Minibinder variants against the acetylase RimI

The starting design is a helical minibinder of 93 residues, set against ribosomal protein S18 acetylase RimI from Propionibacteriaceae. All structures and outcomes here are computed predictions, untested by experiment.

Target sequence: MECHVRPARPDEAAAVAELASATFPLACPADMGEDDIRDYSEGHLTESHFAAHLADPDADVLVCDGDGLVGYALVFHGEGARPSPEFGVTAAPASFLSKCYVRPDAHGSGVAKRLLDAAAATAAARGSTGLWLNVNYENFRAMRFYEKHGWRHTGYTEFKVGQRVHRDPVYEFRLHGADLRGEDSGT

Starting design: DLLDYIREFLRENPELAEAEFMGWRLFLAFAEWLARRNPELARANDLSPPASSSSASSDDLYRFLYLNGQQGRDSYQQFLPILKAFRRERAAQ

The binder's last helix makes most of the contact. Its Asp74 forms a salt bridge with target Lys99, and its Lys84 pairs with target Asp56 and Asp58. Elsewhere, the backbone of binder Gly23 and Trp24 hydrogen-bonds to target Glu79. Each candidate mutates the baseline, the best binder design so far, and is compared with it.

1. What does Leu67Lys do, where the leucine rests against target Glu158? By the model, this candidate is less likely to bind. It cannot be placed reliably, so there is no evidence that the lysine pairs with the nearby acid.

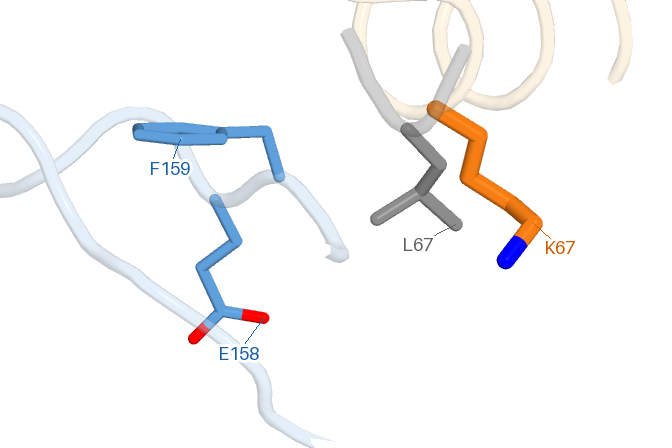
Leu67Lys overlaid on the baseline pose, with the old side chain gray, the new one orange, and target Glu158 and Phe159 blue. Each close-up shows one of several predicted models, with close polar atoms joined by dashes; a bond that most other predictions lack is treated as absent in the text.

2. Does Arg88His matter, given that the arginine only grazes target Ala55 and Pro57? The model finds binding less likely. No dependable pose emerges, and such light contacts do not explain the loss.

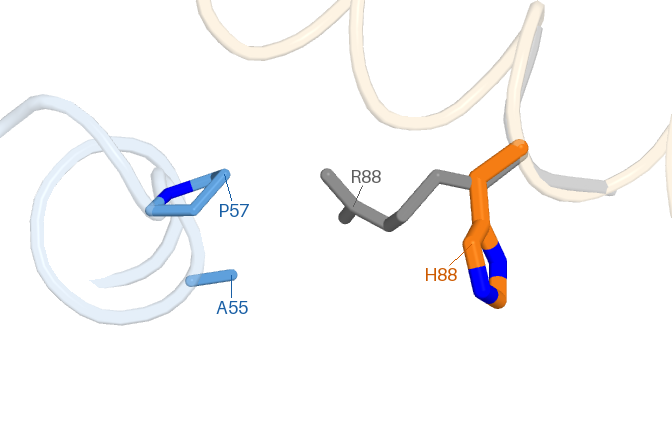
Arg88His overlaid on the baseline pose, near target Ala55 and Pro57.

3. What about Tyr66Ile with Tyr76Asn, when the first tyrosine lies against target Phe87 and Thr157 and the second brushes target Glu79 and Gly80? Binding becomes less likely in the model, and the placement is uncertain. Losing aromatic surface may be the cost, but neither mutation is tested alone.

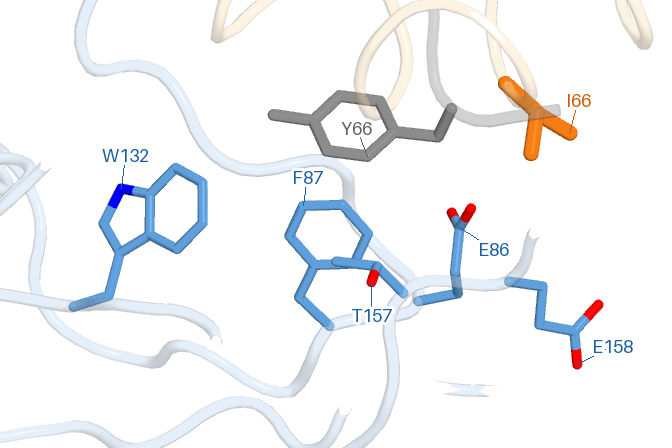
Tyr66Ile overlaid on the baseline pose, near target Phe87, Trp132 and Thr157.

4. How do Gly23Val and Gln78Asp fare together? The glycine's backbone bonds to target Glu79, while the glutamine touches target His49 and hydrogen-bonds to target His53. The model rates the pair less likely to bind and gives no trustworthy pose. Either mutation could be responsible.

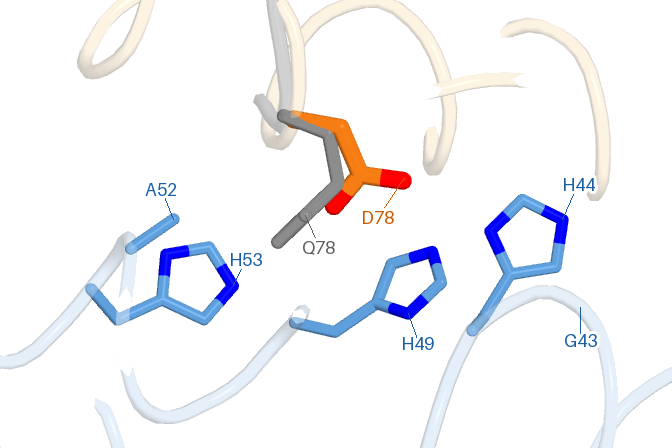
Gln78Asp overlaid on the baseline pose, near target His44, His49 and His53.

5. What follows from Tyr62Glu, where the tyrosine lies along target Arg82, Pro83 and Ser84 and hydrogen-bonds to the arginine's backbone? The candidate is predicted to be less likely to bind. Its position is unresolved, but glutamate probably cannot replace the ring's broad contact with this loop.

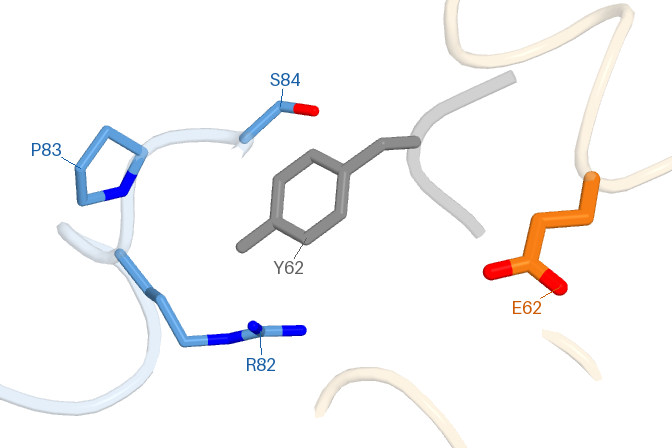
Tyr62Glu overlaid on the baseline pose, beside target Arg82, Pro83 and Ser84.

6. What happens with Met22Asp, in a binder loop where the methionine leans on target Glu79? By the model, it is far more likely to bind, and it becomes the baseline. The aspartate sits near the like charge of Glu79, so the local contact does not explain the gain. The benefit may be indirect: binder Arg73 now meets target Phe96 and hydrogen-bonds to target Asn134, and binder Tyr76 bonds to target Glu79, although binder Tyr62 stops packing against target Arg82.

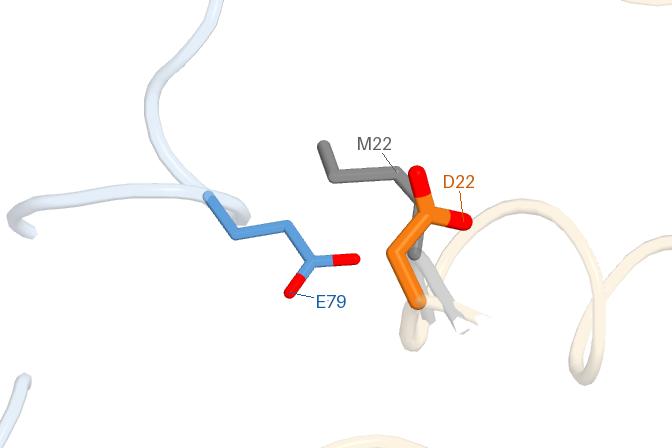
Met22Asp beside target Glu79.

7. How does Leu80Met compare, at a leucine that sits against target Glu79? The model makes binding far less likely and settles on no firm pose. Both side chains are hydrophobic, so leucine's particular shape may be what counts.

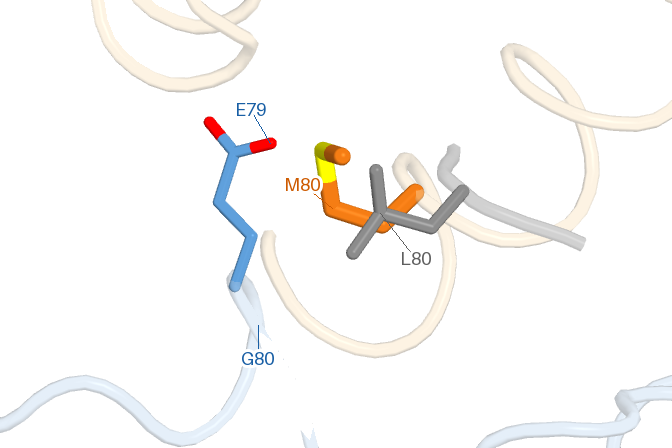
Leu80Met near target Glu79 and Gly80.

8. What if Gly23Tyr is combined with Pro81Asp? The glycine bonds through its backbone to target Glu79, and the proline nestles against target Ala52 and Asp56. This candidate is far less likely to bind, by the model, and lacks a reliable placement. A bulky ring could crowd the backbone bond, or the new acid could repel Asp56.

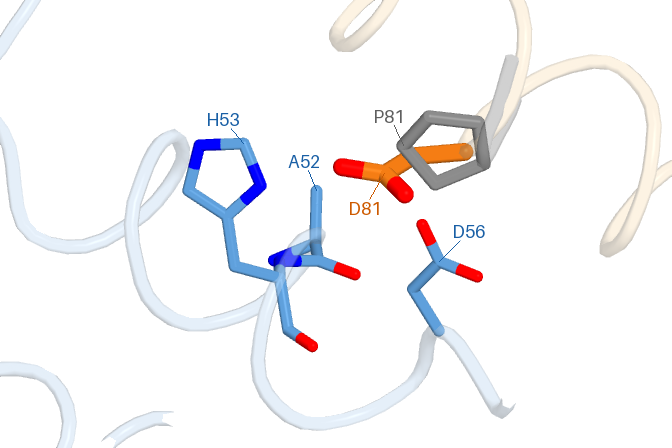
Pro81Asp overlaid on the baseline pose, near target Ala52, His53 and Asp56.

9. What does Leu67Arg bring, now that the leucine only skims target Glu86? Predicted binding is less likely, even though the arginine forms a salt bridge with Glu86 and binder Asp22 is no longer close to target Glu79. Lysine also lost here, which suggests that a long, positive side chain suits this position poorly.

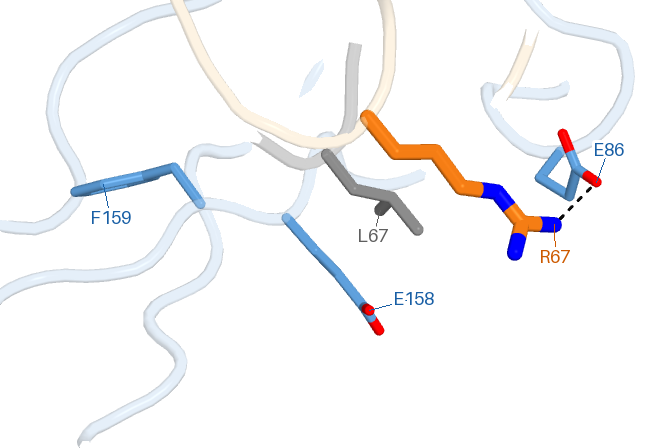
Leu67Arg with target Glu86, Glu158 and Phe159.

10. How do Leu67Val and Leu80Phe perform, replacing one leucine that brushes target Glu86 and another that rests on target Glu79? The model judges them far less likely to bind, with no clear pose. The ring may fit poorly at position 80, though its effect cannot be separated from the valine's.

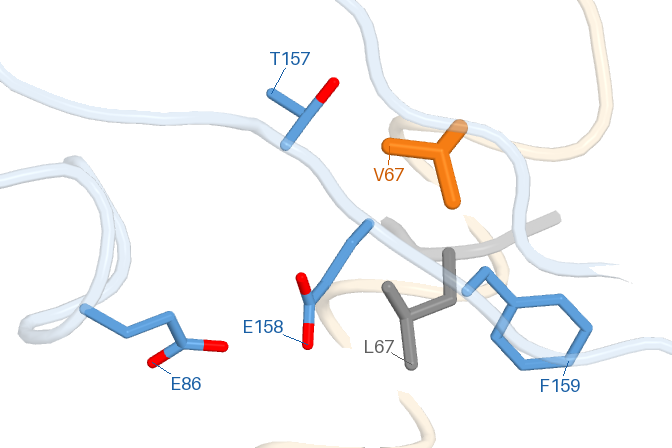
Leu67Val with target Glu86, Thr157, Glu158 and Phe159.

11. What comes of Asp22Tyr with Arg73His? The aspartate lies near target Glu79, and the arginine contacts target Phe96 and Asn134. Binding is far less likely according to the model, and the arrangement is uncertain. The pair removes both the aspartate and an arginine whose contacts arrived with it, so either loss could matter.

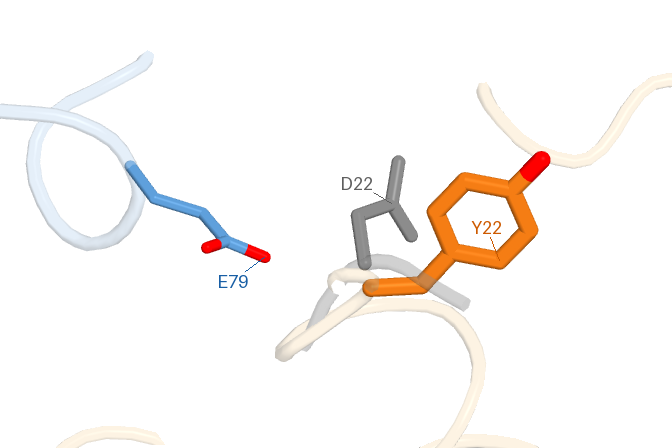
Asp22Tyr overlaid on the baseline pose, beside target Glu79.

12. And Arg73Val alone, at the arginine that touches target Phe96 and hydrogen-bonds to target Asn134? By the model, it is far less likely to bind. No reliable pose is available, but valine is probably too short to reach these partners, and its side chain cannot hydrogen-bond.

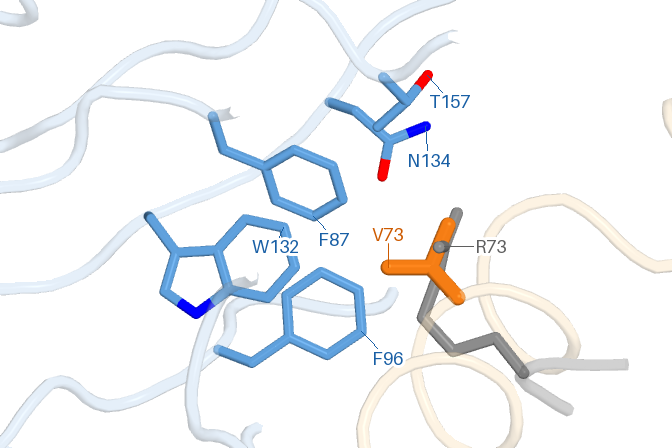
Arg73Val with target Phe96, Trp132 and Asn134.

13. What is the effect of Pro81Arg, where the proline fits against target Ala52 and Asp56? The prediction is that binding becomes far less likely, with the placement in doubt. A compact side chain seems to matter more here than a charge complementary to Asp56.

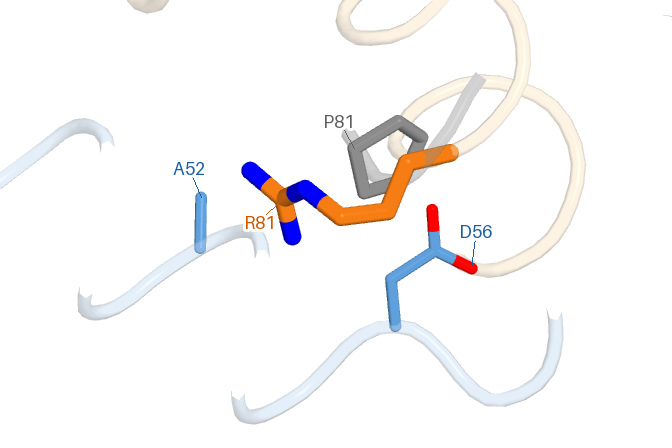
Pro81Arg beside target Ala52 and Asp56.

14. How does Gln78Asp do by itself, where the glutamine now touches and hydrogen-bonds to target His49? The model finds it more likely to bind, and it joins Met22Asp in the baseline. The aspartate hydrogen-bonds to target His44, His49 and His53, so a short carboxylate appears to suit this cluster of potential donors. Binder Tyr76 also gains contact with target Gly80, and binder Arg63 with the like-charged target Arg82. The result casts suspicion on Gly23Val in candidate 4, although that baseline was different.

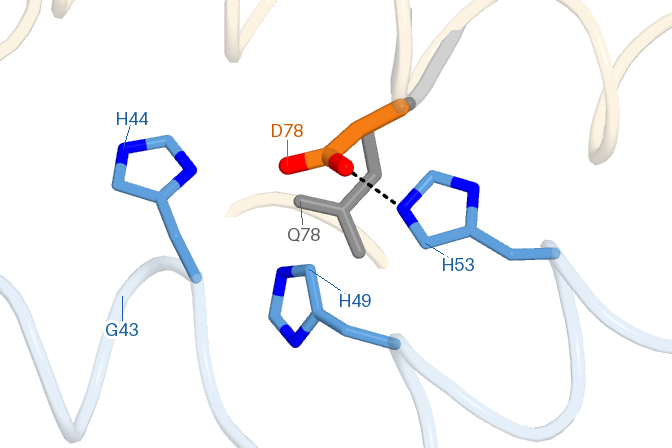
Gln78Asp among target His44, His49 and His53.

15. What does Gly69Gln change, at a loop glycine in glancing contact with target Glu158 and Phe159? It is less likely to bind, by the model. The glutamine finds no lasting partner, while binder Arg63 and Asn68 lose their packing against target Arg82 and Glu158, respectively. The loop may depend on glycine's backbone freedom.

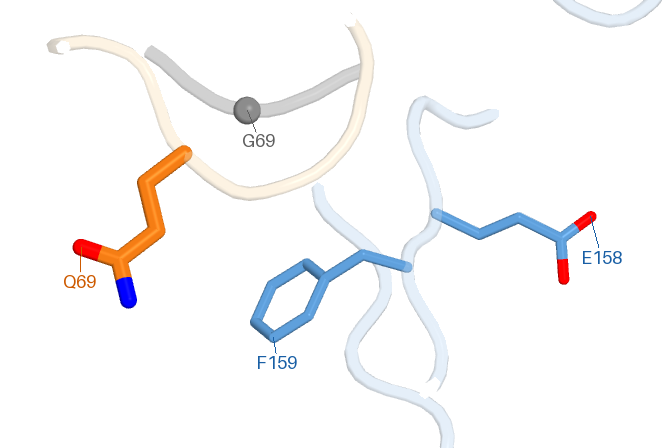
Gly69Gln near target Glu158 and Phe159.

16. What about Asn45His together with Gln77His? The asparagine hydrogen-bonds to target His44, while the glutamine lies against target Phe76 and Phe96 and bonds to the backbone of target Gly80. In the model the pair is more likely to bind, and both mutations enter the baseline. Binder His45 trades its predecessor's bond for contact with target Gly43. Binder His77 keeps the glutamine's contacts and adds packing against Gly80. Binder Lys84 also reaches target Pro57, though some contacts go, including the bond from binder Tyr76 to target Glu79. A polar ring plausibly suits the phenylalanine patch, but neither mutation can be credited alone.

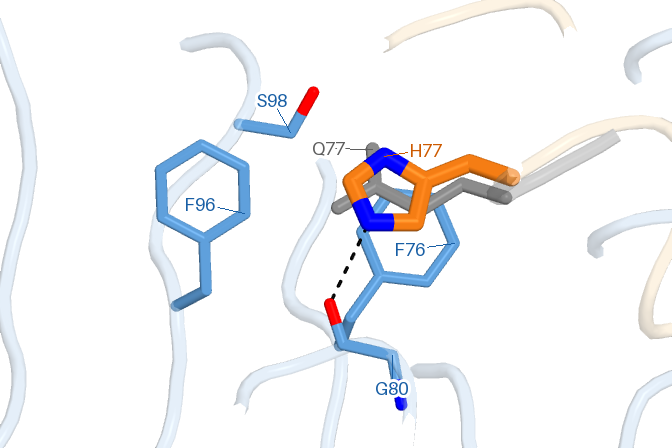
Gln77His with target Phe76, Gly80, Phe96 and Ser98.

17. Does Leu80Ile make a difference, swapping the leucine against target Glu79 for its isomer? The model says binding is far less likely. Isoleucine holds no steady contact with the target. Binder Gly23 loses its backbone bond to Glu79 and binder Lys84 leaves target Pro57, although binder Asp78 regains a bond to target His49. As with methionine, the likely problem is shape, here a branch closer to the backbone.

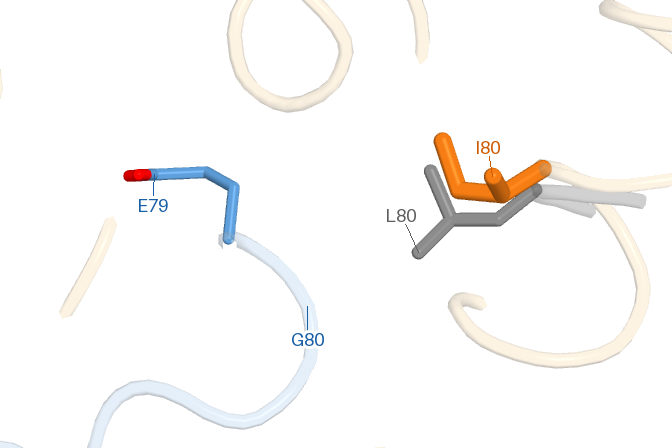
Leu80Ile near target Glu79 and Gly80.

18. Where does His45Glu lead, given that the histidine rests on target Gly43? By the model, the candidate is far less likely to bind, and its pose is unsettled. A negative charge may be unwelcome against this target helix, though the one contact hardly explains so large a loss.

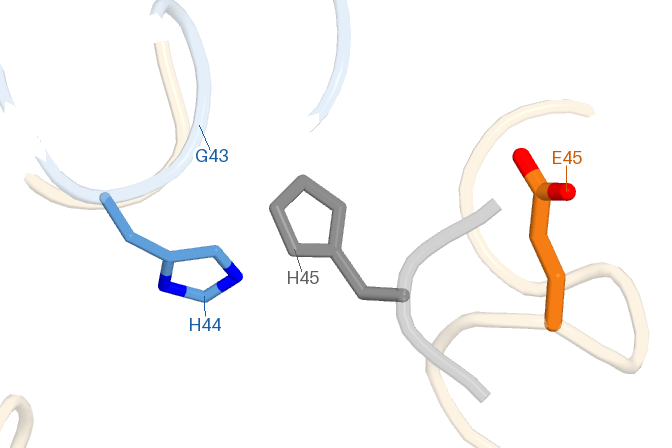
His45Glu overlaid on the baseline pose, near target Gly43 and His44.

The best design overall is candidate 16, which carries Met22Asp, Asn45His, Gln77His and Gln78Asp. By the model, it is far more likely to bind than the start, and its interface is predicted with confidence.

Final design: DLLDYIREFLRENPELAEAEFDGWRLFLAFAEWLARRNPELARAHDLSPPASSSSASSDDLYRFLYLNGQQGRDSYHDFLPILKAFRRERAAQ

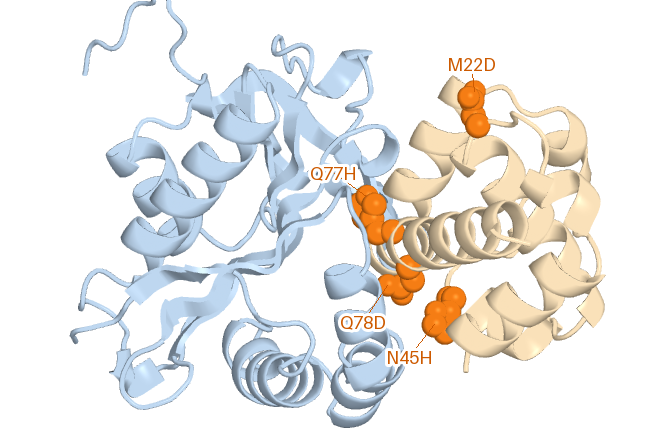
The whole final complex, with the target pale blue, the binder pale orange and the side chains that differ from the start as orange spheres.

What does this target want from a binder? The predictions favor an interface carried by the last helix, with Asp74 facing target Tyr40 and Lys99, Asp78 at the target's histidines, and Lys84 pairing with target Asp56 and Asp58. Between them, they favor leucine at 80 against target Glu79 and compact proline at 81 against target Ala52. Histidine at 77, on target Phe76 and Phe96, is favored together with histidine at 45. Aspartate at 22 and arginine at 73 are also preferred, though neither has a steady target contact in the final model.

Around that helix, the predictions favor keeping binder Tyr62 and Gly69 and, on the weaker evidence of paired mutations, Gly23, Tyr66 and Tyr76. They argue against positive side chains at binder positions 67 and 81, glutamate at 45 or 62, and even conservative replacements for Leu80.